# Designing a minibinder against an alphaproteobacterial esterase

A phenylalanine on a surface helix was the landmark of this site, flanked by small side chains and positively charged ones. The target was an esterase/lipase superfamily enzyme from Alphaproteobacteria, possibly a single domain of it, and the binder was a helical protein of 88 residues. Every structure and binding effect described here was predicted by computer, and none was measured.

Target sequence: MILLFVPVVLTGCSRPPELIGIDNPTMPAESVADVTRHQIFIMSTRQSSEVVGAFYSGLRAPELGLASVDVTVPPNHVVGGLERAKRMPPDPRKEFAIVDPIIYRNDASFVAQINRELAKRPPGERKILLFVHGYNNTASDALLRLTQFVQDTGYQGVPVLFTWASAAKAPRYVYDLNSALIARGKLKELSDVLASTRAEGVDIFAHSMGTFLTMEGLVDAAQAGRLGTRKNIDHIVLASPDIDIDLFRTQIALLPKAIVDKMYVLISKDDSALRFSRKIAGGVPRVGAADAAELEKLGVTVVDLSDVNDSSSGSHSKFAGSPEVVKLIGAGLNSVGRFGDSPSLGQFLTGVPIRIFGN

Starting binder: SEGLEKLKNYVEEMKEYAKKASPEERKIIEDLVEMSEEFIKSAEERREYGSLLLTYAKQNADKSELLNRIYKRLYELAEQVYEELARQ

Modelled complex:
């Protein structure tokens, strides 16, 4: 088995291309029995890539891009795993595959396709999940993770990825922080597009540096009087927030209590990535590794994952890599209407090392 | 994998550098060792750790000749690791 084609290697950015939307010509995903297929909608502040199969680059775009792909999950998928191709093309019997990319040239066609997907759900499940990835993600990294997350949580709504110009290569932490701030400028337009859909509500899930971007967007919308006025926000999940805790206190103070009551902050005190970002950022604790009692005082619900074992992610991605955490999140996100309006948080603790603070 | 083995070997070199370094240099080098070890444990699933490692190394590179040499070497090794991950 000799790989004769080498992907186009390296431009001036030192990033190898990652391929998006390449099906296997000798084993198409559509030919494999028991493959699960998810349509993932994409809202992007990344420039397009001319590299075959990459679709989006790590470079910033001035405009909000609209696209979708289908992602297939292999029949032998393991909950909490991400069976990623080691060599292209993927084998869809064993590996996730990204197929059928569509670029939408205008808001109306994008909204129409989302509405068709929403209509496939019964009333009460016609919701959008807005997923905001962390730093050091290519577009395909984020697509595969979101698909695995949707698959394993059993999320019933329509998944939408907001992908911002995160560079997949070191040393780009500061570049990625600035890219998130630049992407913040598109959050009103993003919100307007989603508000024009027939969604009954929106769930927001953000990871790591994506939580900083998300919190900035919520504050901006709140100060403009726009927050929650066109679509209900049902749940806001902030996983492993890479936010200065003093900044987070300021951001929370600017939000309506009704919005703060919908917020779930996933922390892990053993998160080594946040320990390192703390050193880079001047030593102030990051929210995702902060003390649960201090965060609870802000009025958010804290989900403490510190005692959950993590075999591979350094405790930074327990939200996707731990089956019990995925089950908890799925139960929360799939609740009808307002999951946490007056929840018994203790019911999530049966038999698992997860502690929940706040009511 | 060749890049990961070289990085593992360089971690041992950095531990030796730390023993003879000034207190400020030693603290920084020990942090770099920890970050490198966390990256090595599962580089494919911990891709952001290489970025954190290099950012921290770069922030400290101008504090001494030793730290500058360490940054340059870590940059080379991390780049090799990322290239190898991309080819798999």
């Amino acid at each position: 088995m000799i790989l004769l084609f080498v992907p186009v290697v390296l431009t001036g950015c030192s990033r190898p291309p990652e391929l998006i939307g390449i099906d296997n010509p000798t084993m198409p995903a559509e030919s494999v029995a028991d493959v699960t297929r998810h349509q993932i909608f994409i809202m992007s502040t990344r420039q397009s890539s001319e590299v075959v199969g990459a679709f989006y680059s790590g470079l910033r775009a001035p405009e909000l891009g609209l696209a979708s792909v289908d992602v297939t999950v292999p029949p032998n998928h393991v909950v909490g795993g991400l069976e990623r191709a080691k060599r292209m093309p993927p084998d869809p019997r064993k590996e996730f595959a990204i197929v059928d990319p569509i670029i939408y040239r205008n808001d109306a066609s994008f909204v129409a396709q989302i509405n068709r997907e929403l209509a496939k759900r019964p009333p009460g499940e016609r919701k959008i999940l807005l997923f905001v990835h962390g730093y050091n993600n290519t577009a395909s990294d984020a697509l595969l993770r979101l698909t695995q997350f949707v698959q394993d949580t059993g999320y019933q709504g329509v998944p939408v990825l907001f992908t911002w110009a995160s560079a997949a290569k070191a040393p780009r932490y500061v570049y990625d922080l600035n890219s998130a701030l630049i992407a913040r400028g598109k959050l009103k337009e993003l919100s307007d597009v989603l508000a024009s859909t027939r969604a009954e509500g929106v769930d927001i899930f953000a990871h790591s540096m994506g939580t900083f971007l998300t919190m900035e967007g919520l504050v901006d919308a709140a100060q403009a009087g726009r927050l929650g006025t066109r679509k209900n926000i049902d749940h806001i999940v902030l996983a492993s927030p890479d936010i200065d805790i003093d900044l987070f206190r300021t951001q929370i103070a600017l939000l309506p209590k009704a919005i703060v009551d919908k917020m779930y902050v996933l922390i892990s005190k053993d998160d080594s990535a946040l320990r390192f970002s703390r050193k880079i950022a001047g030593g102030v604790p990051r929210v995702g590794a902060a003390d649960a009692a201090e965060l609870e005082k802000l009025g958010v619900t804290v989900v403490d994952l510190s005692d959950v074992n993590d075999s591979s992610s350094g405790s930074h991605s327990k939200f996707a890599g731990s089956p019990e955490v995925v089950k908890l999140i799925g139960a929360g996100l799939n609740s009808v209407g307002r999951f946490g309006d007056s929840p018994s948080l203790g019911q999530f603790l049966t038999g698992v090392p997860i502690r929940i603070f706040g009511n | 994998s060749e890049g990961l083995e070289k990085l593992k070997n360089y971690v041992e070199e950095m531990k030796e550098y730390a023993k003879k370094a000034s207190p400020e240099e030693r603290k920084i080098i020990e942090d770099l060792v920890e970050m490198s070890e966390e990256f090595i444990k599962s580089a494919e699933e911990r891709r952001e750790y290489g970025s954190l490692l290099l950012t921290y190394a770069k922030q400290n590179a101008d504090k001494s000749e030793l730290l500058n040499r360490i940054y340059k070497r870590l940059y080379e090794l991390a780049e090799q690791v990322y290239e190898e991950l991309a080819r798999q």

The binder's helices 2 and 3 met that phenylalanine, target F276, and helix 3 also reached target Y135, Y173 and I280. Each trial placed mutations in the template, meaning the best design so far. Mutated positions always belong to the binder.

## Helix 3 and the target loops

Trial 1 changed E to Q at position 48, which had rested against target Y135, and E to R at position 83, which had no stable contact. The pair was predicted to bind more weakly, and no reliable pose emerged. Losing the charge at 48 may have mattered, but neither mutation was tested alone.

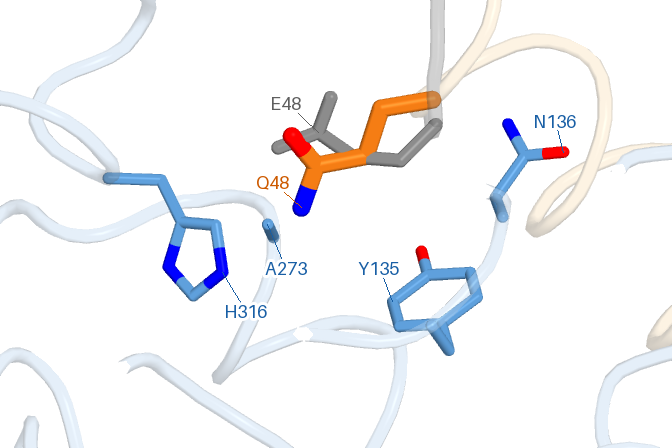
E to Q at position 48 near target Y135, N136 and H316, with the old side chain gray, the new one orange and target residues blue. Each close-up shows one of several predicted models, with close polar atoms joined by dashes; a bond that most other predictions lack is treated as absent in the text.

Trial 2 combined R to Y at position 47, S to I at position 51 and E to Y at position 79. Binder R47 had made a backbone hydrogen bond to target N136, S51 had touched target A170, and E79 had grazed target S14. The set was predicted to be severely damaging. Without a dependable pose, the cause remained unclear.

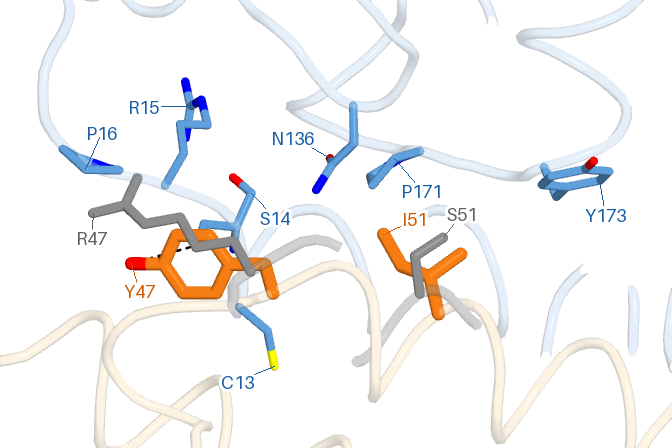
S to I at position 51 and R to Y at position 47, with target R15, P16, N136 and P171.

Trial 3 made E to K at position 44, R to K at position 46 and S to Q at position 51. The old residues had, respectively, formed a salt bridge with target K86, bonded to the backbone of target S312, and touched target A170. The mutations were predicted to be tolerated, with about no net change, and the template stayed. Binder K44 had no lasting partner, K46 hydrogen-bonded to target S317, and Q51 reached target Y135, N136 and the K169 backbone. Gains and losses may have cancelled.

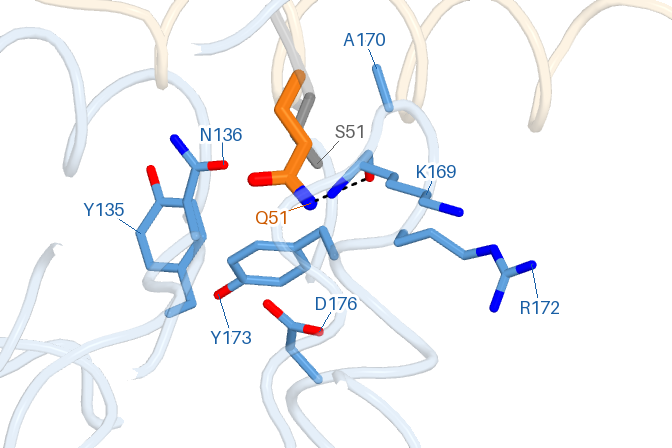
S to Q at position 51, with target Y135, N136, K169 and A170.

## Helix 2 and the loop after it

Trial 4 changed only E to L at position 38, where the glutamate had hydrogen-bonded to target S272 and lain against F276. This was expected to reduce affinity, and the binder could not be placed with confidence. Leucine's side chain cannot accept a hydrogen bond, so this spot probably needed an acceptor despite the neighboring ring.

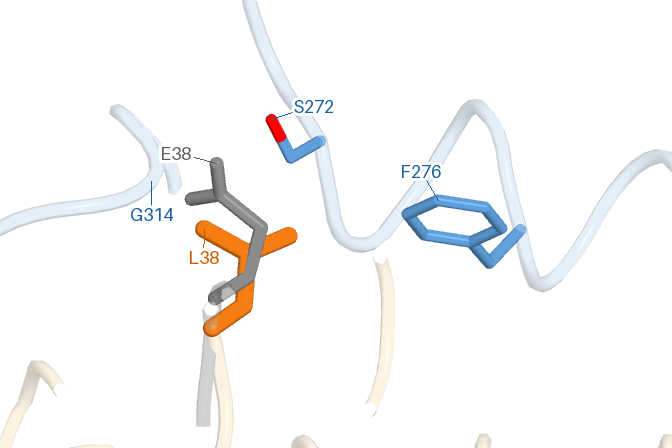
E to L at position 38, with target S272, F276 and G314.

Trial 5 changed E to V at position 44, the loop residue paired with target K86. The variant was predicted to bind far more tightly and became the template. Valine settled against target S313, while binder E45 gained a hydrogen bond to the target S315 backbone. Binder E34 added a salt bridge to target K279, although Y49 lost its hydrogen bond to target S272. A compact, nonpolar side chain plausibly seated the loop better, outweighing an exposed salt bridge.

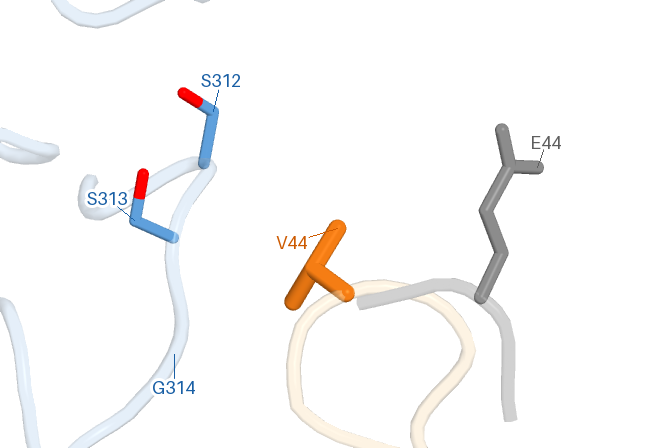
E to V at position 44, with the old binder overlaid on the new pose beside target S312, S313 and G314.

## Around target Y135 and S14

Trial 6 paired E to D at position 48 with Y to H at position 82. In this template, binder E48 had hydrogen-bonded to target Y135 and H316, and Y82 had touched target S14. The pair was predicted to be advantageous, and both mutations were carried forward. Binder D48 stayed against target Y135 and bonded to N136, while H82 touched target C13. The shorter acid may have suited N136, though the credit could not be divided.

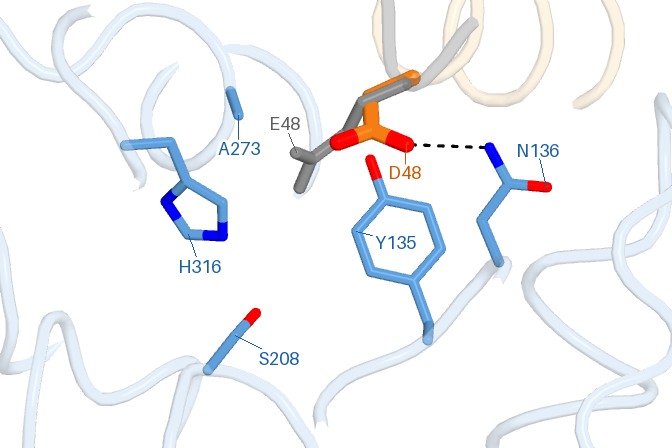
E to D at position 48, with target Y135, N136, A273 and H316.

## The periphery

Trial 7 made S to N at position 22 and L to E at position 85, neither of which had been in steady contact with the target. The variant underperformed the template in silico. The new residues stayed out of contact too. Elsewhere, binder E45 lost its bonds to the target backbone and E34 its bridge to target K279, while other hydrogen bonds formed. Any effect was presumably indirect.

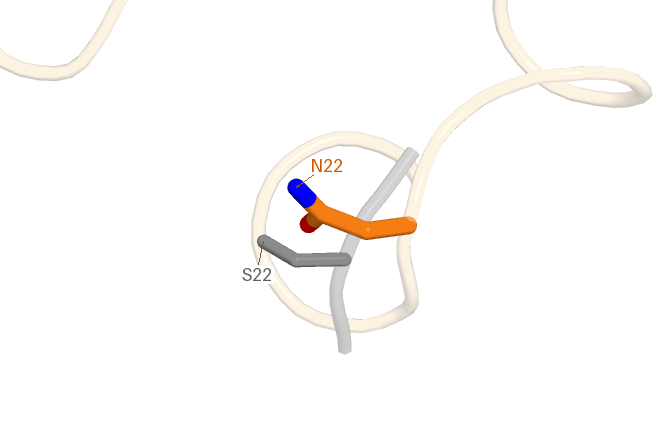
S to N at position 22, with no target residue near enough to draw.

Trial 8 made K to E at position 20, A to P at position 43 and, again, L to E at position 85, all at positions without a stable target contact. This design outperformed the template in silico and replaced it. None of the new residues engaged the target, so contacts did not explain the gain. Proline might have stiffened the loop, or the added negative charge might have suited a site rich in arginine and lysine.

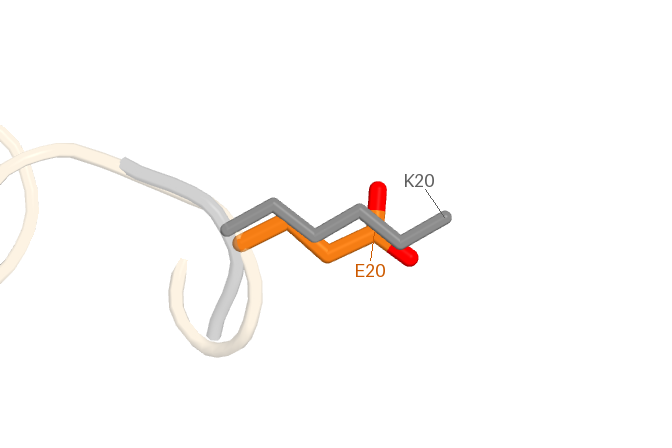
K to E at position 20, with no target residue within drawing range.

## The F276 helix and the S313 loop

Trial 9 introduced E to W at position 34, L to I at position 52 and E to D at position 83. Binder E34 had bridged target R275 and K279, and E83 had brushed target S14. Binder L52 had nestled among target Y135, Y173, A273, F276, S277 and I280. The set was expected to reduce affinity sharply. Binder W34 lay against target R275 and F276 without salt bridges, and D83 remained marginal. Binder I52 no longer reached target Y173, A273 or S277, suggesting that branching near the backbone filled this pocket poorly. Either loss could have driven the result.

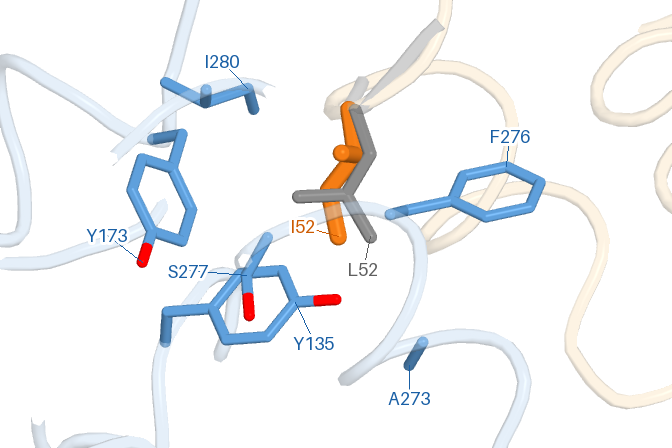
L to I at position 52, with target Y135, Y173, F276 and I280.

Trial 10 changed V to Y at position 44, which had touched target S313, and R to Y at position 87, whose backbone had bonded to the target's own R87. The variant scored below the template in silico. Binder Y87 kept that bond, and Y44 added contacts with target S312 and R145, including a hydrogen bond to the latter. The contacts offered no clear explanation, though the ring may have been too bulky for the loop.

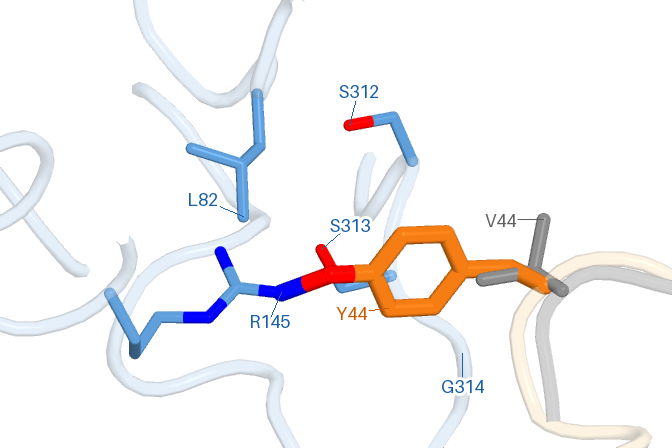
V to Y at position 44, with target R145, S312 and S313.

Trial 11 made E to K at position 45 and H to T at position 82. Binder E45 had hydrogen-bonded to the backbone of target S315 and H316, and H82 had leaned on target S14. The pair was predicted to bind much more weakly. Binder K45 bonded to target S317 instead, V44 lost target S313, and T82 only skimmed target S14. A carboxylate can accept hydrogen bonds from backbone amides and lysine's amine cannot, so the loop probably lost an anchor.

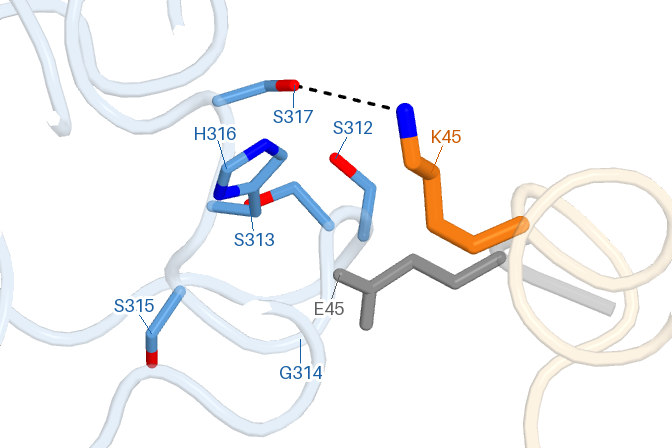
E to K at position 45, with the target loop from S312 to S317.

Trial 12 combined E to R at position 38, L to V at position 52 and E to Y at position 79. Binder E38 had engaged target S272, R275 and F276, L52 had filled its pocket, and E79 had no steady partner. The combination was predicted to be highly damaging and gave no trustworthy pose. Arginine might have repelled target R275, and valine might have left a cavity, but neither effect was isolated.

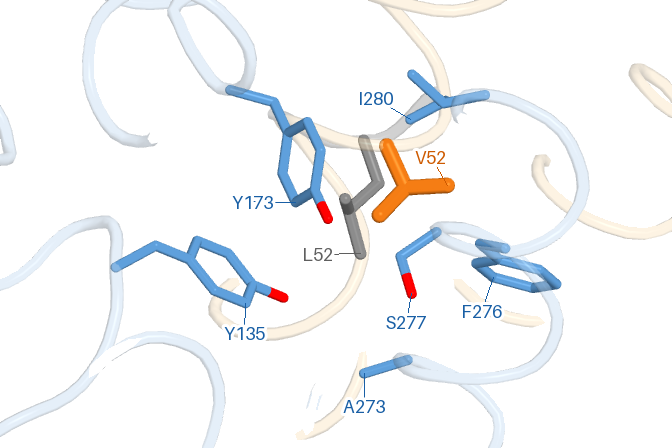
L to V at position 52, overlaid on the earlier design's pose with target Y135, Y173, F276 and I280.

Trial 13 made E to D at position 34, V to Q at position 44 and H to L at position 82. The old residues had met target R275, F276 and K279 from position 34, S313 from 44, and S14 from 82. The set was expected to reduce affinity. Binder D34 kept only the bridge to target R275, Q44 touched target S312 and S313, and L82 made glancing contacts. Aspartate was perhaps too short to span both positive charges.

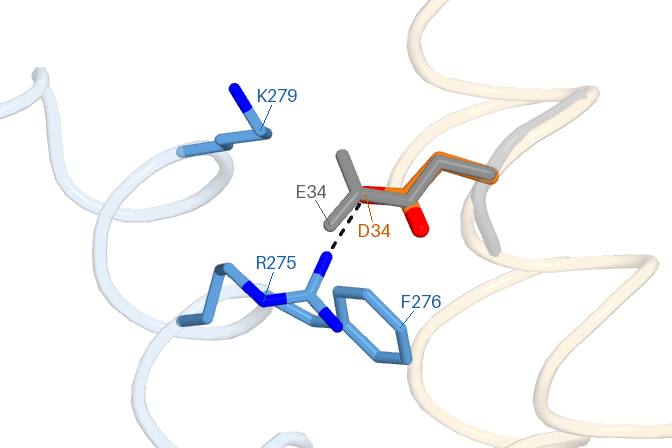
E to D at position 34, with target R275, F276 and K279.

Trial 14 changed Y to F at position 49, which had rested on target S272, A273 and F276, and Y to W at position 75, which had grazed target A170 and P171. Both together were predicted to be tolerated, scoring about level with the template, which was retained. Binder F49 kept the same neighbors, suggesting that the hydroxyl was dispensable. Binder W75 sat more fully against target A170 and P171 without evident benefit.

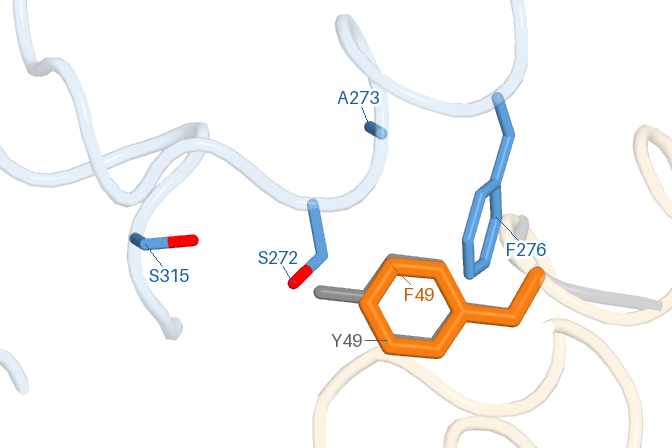
Y to F at position 49, with target S272, A273 and F276.

## What the target asked of a binder

The best design came from trial 8. It carried E20, P43, V44, D48, H82 and E85, and was predicted to bind far more tightly than the start, with a confidently modelled interface.

Final binder: SEGLEKLKNYVEEMKEYAKEASPEERKIIEDLVEMSEEFIKSPVERRDYGSLLLTYAKQNADKSELLNRIYKRLYELAEQVHEEEARQ

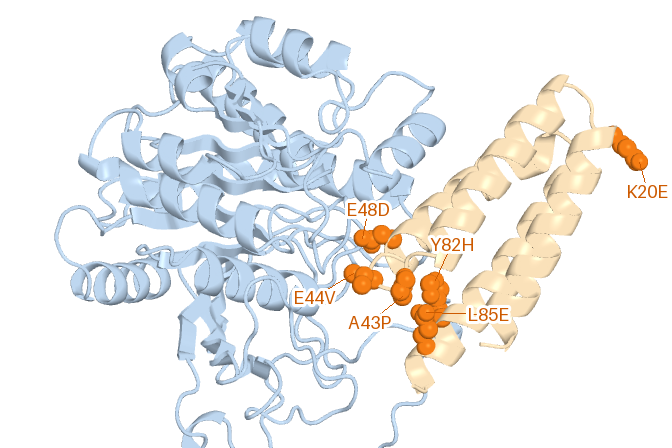
The final complex, with the target pale blue, the binder pale orange and side chains that differ from the start as orange spheres.

The predictions favored a nonpolar center: leucine at binder position 52 and an aromatic ring at 49, both against target F276. Binder T55, Y56 and Q59 extended this surface over target I280 but were never varied.

Around that center they favored acids: glutamate at binder position 34 for target R275 and K279, at 38 for S272 and R275, and at 45 for the S315 and H316 backbone, with aspartate at 48 for N136. Valine at binder position 44 gave the clearest single gain.

They disfavored leucine at binder position 38. More tentatively, since these mutations came in groups, they argued against positive charges at 38 or 45, isoleucine or valine at 52, and replacing E34, V44 or H82.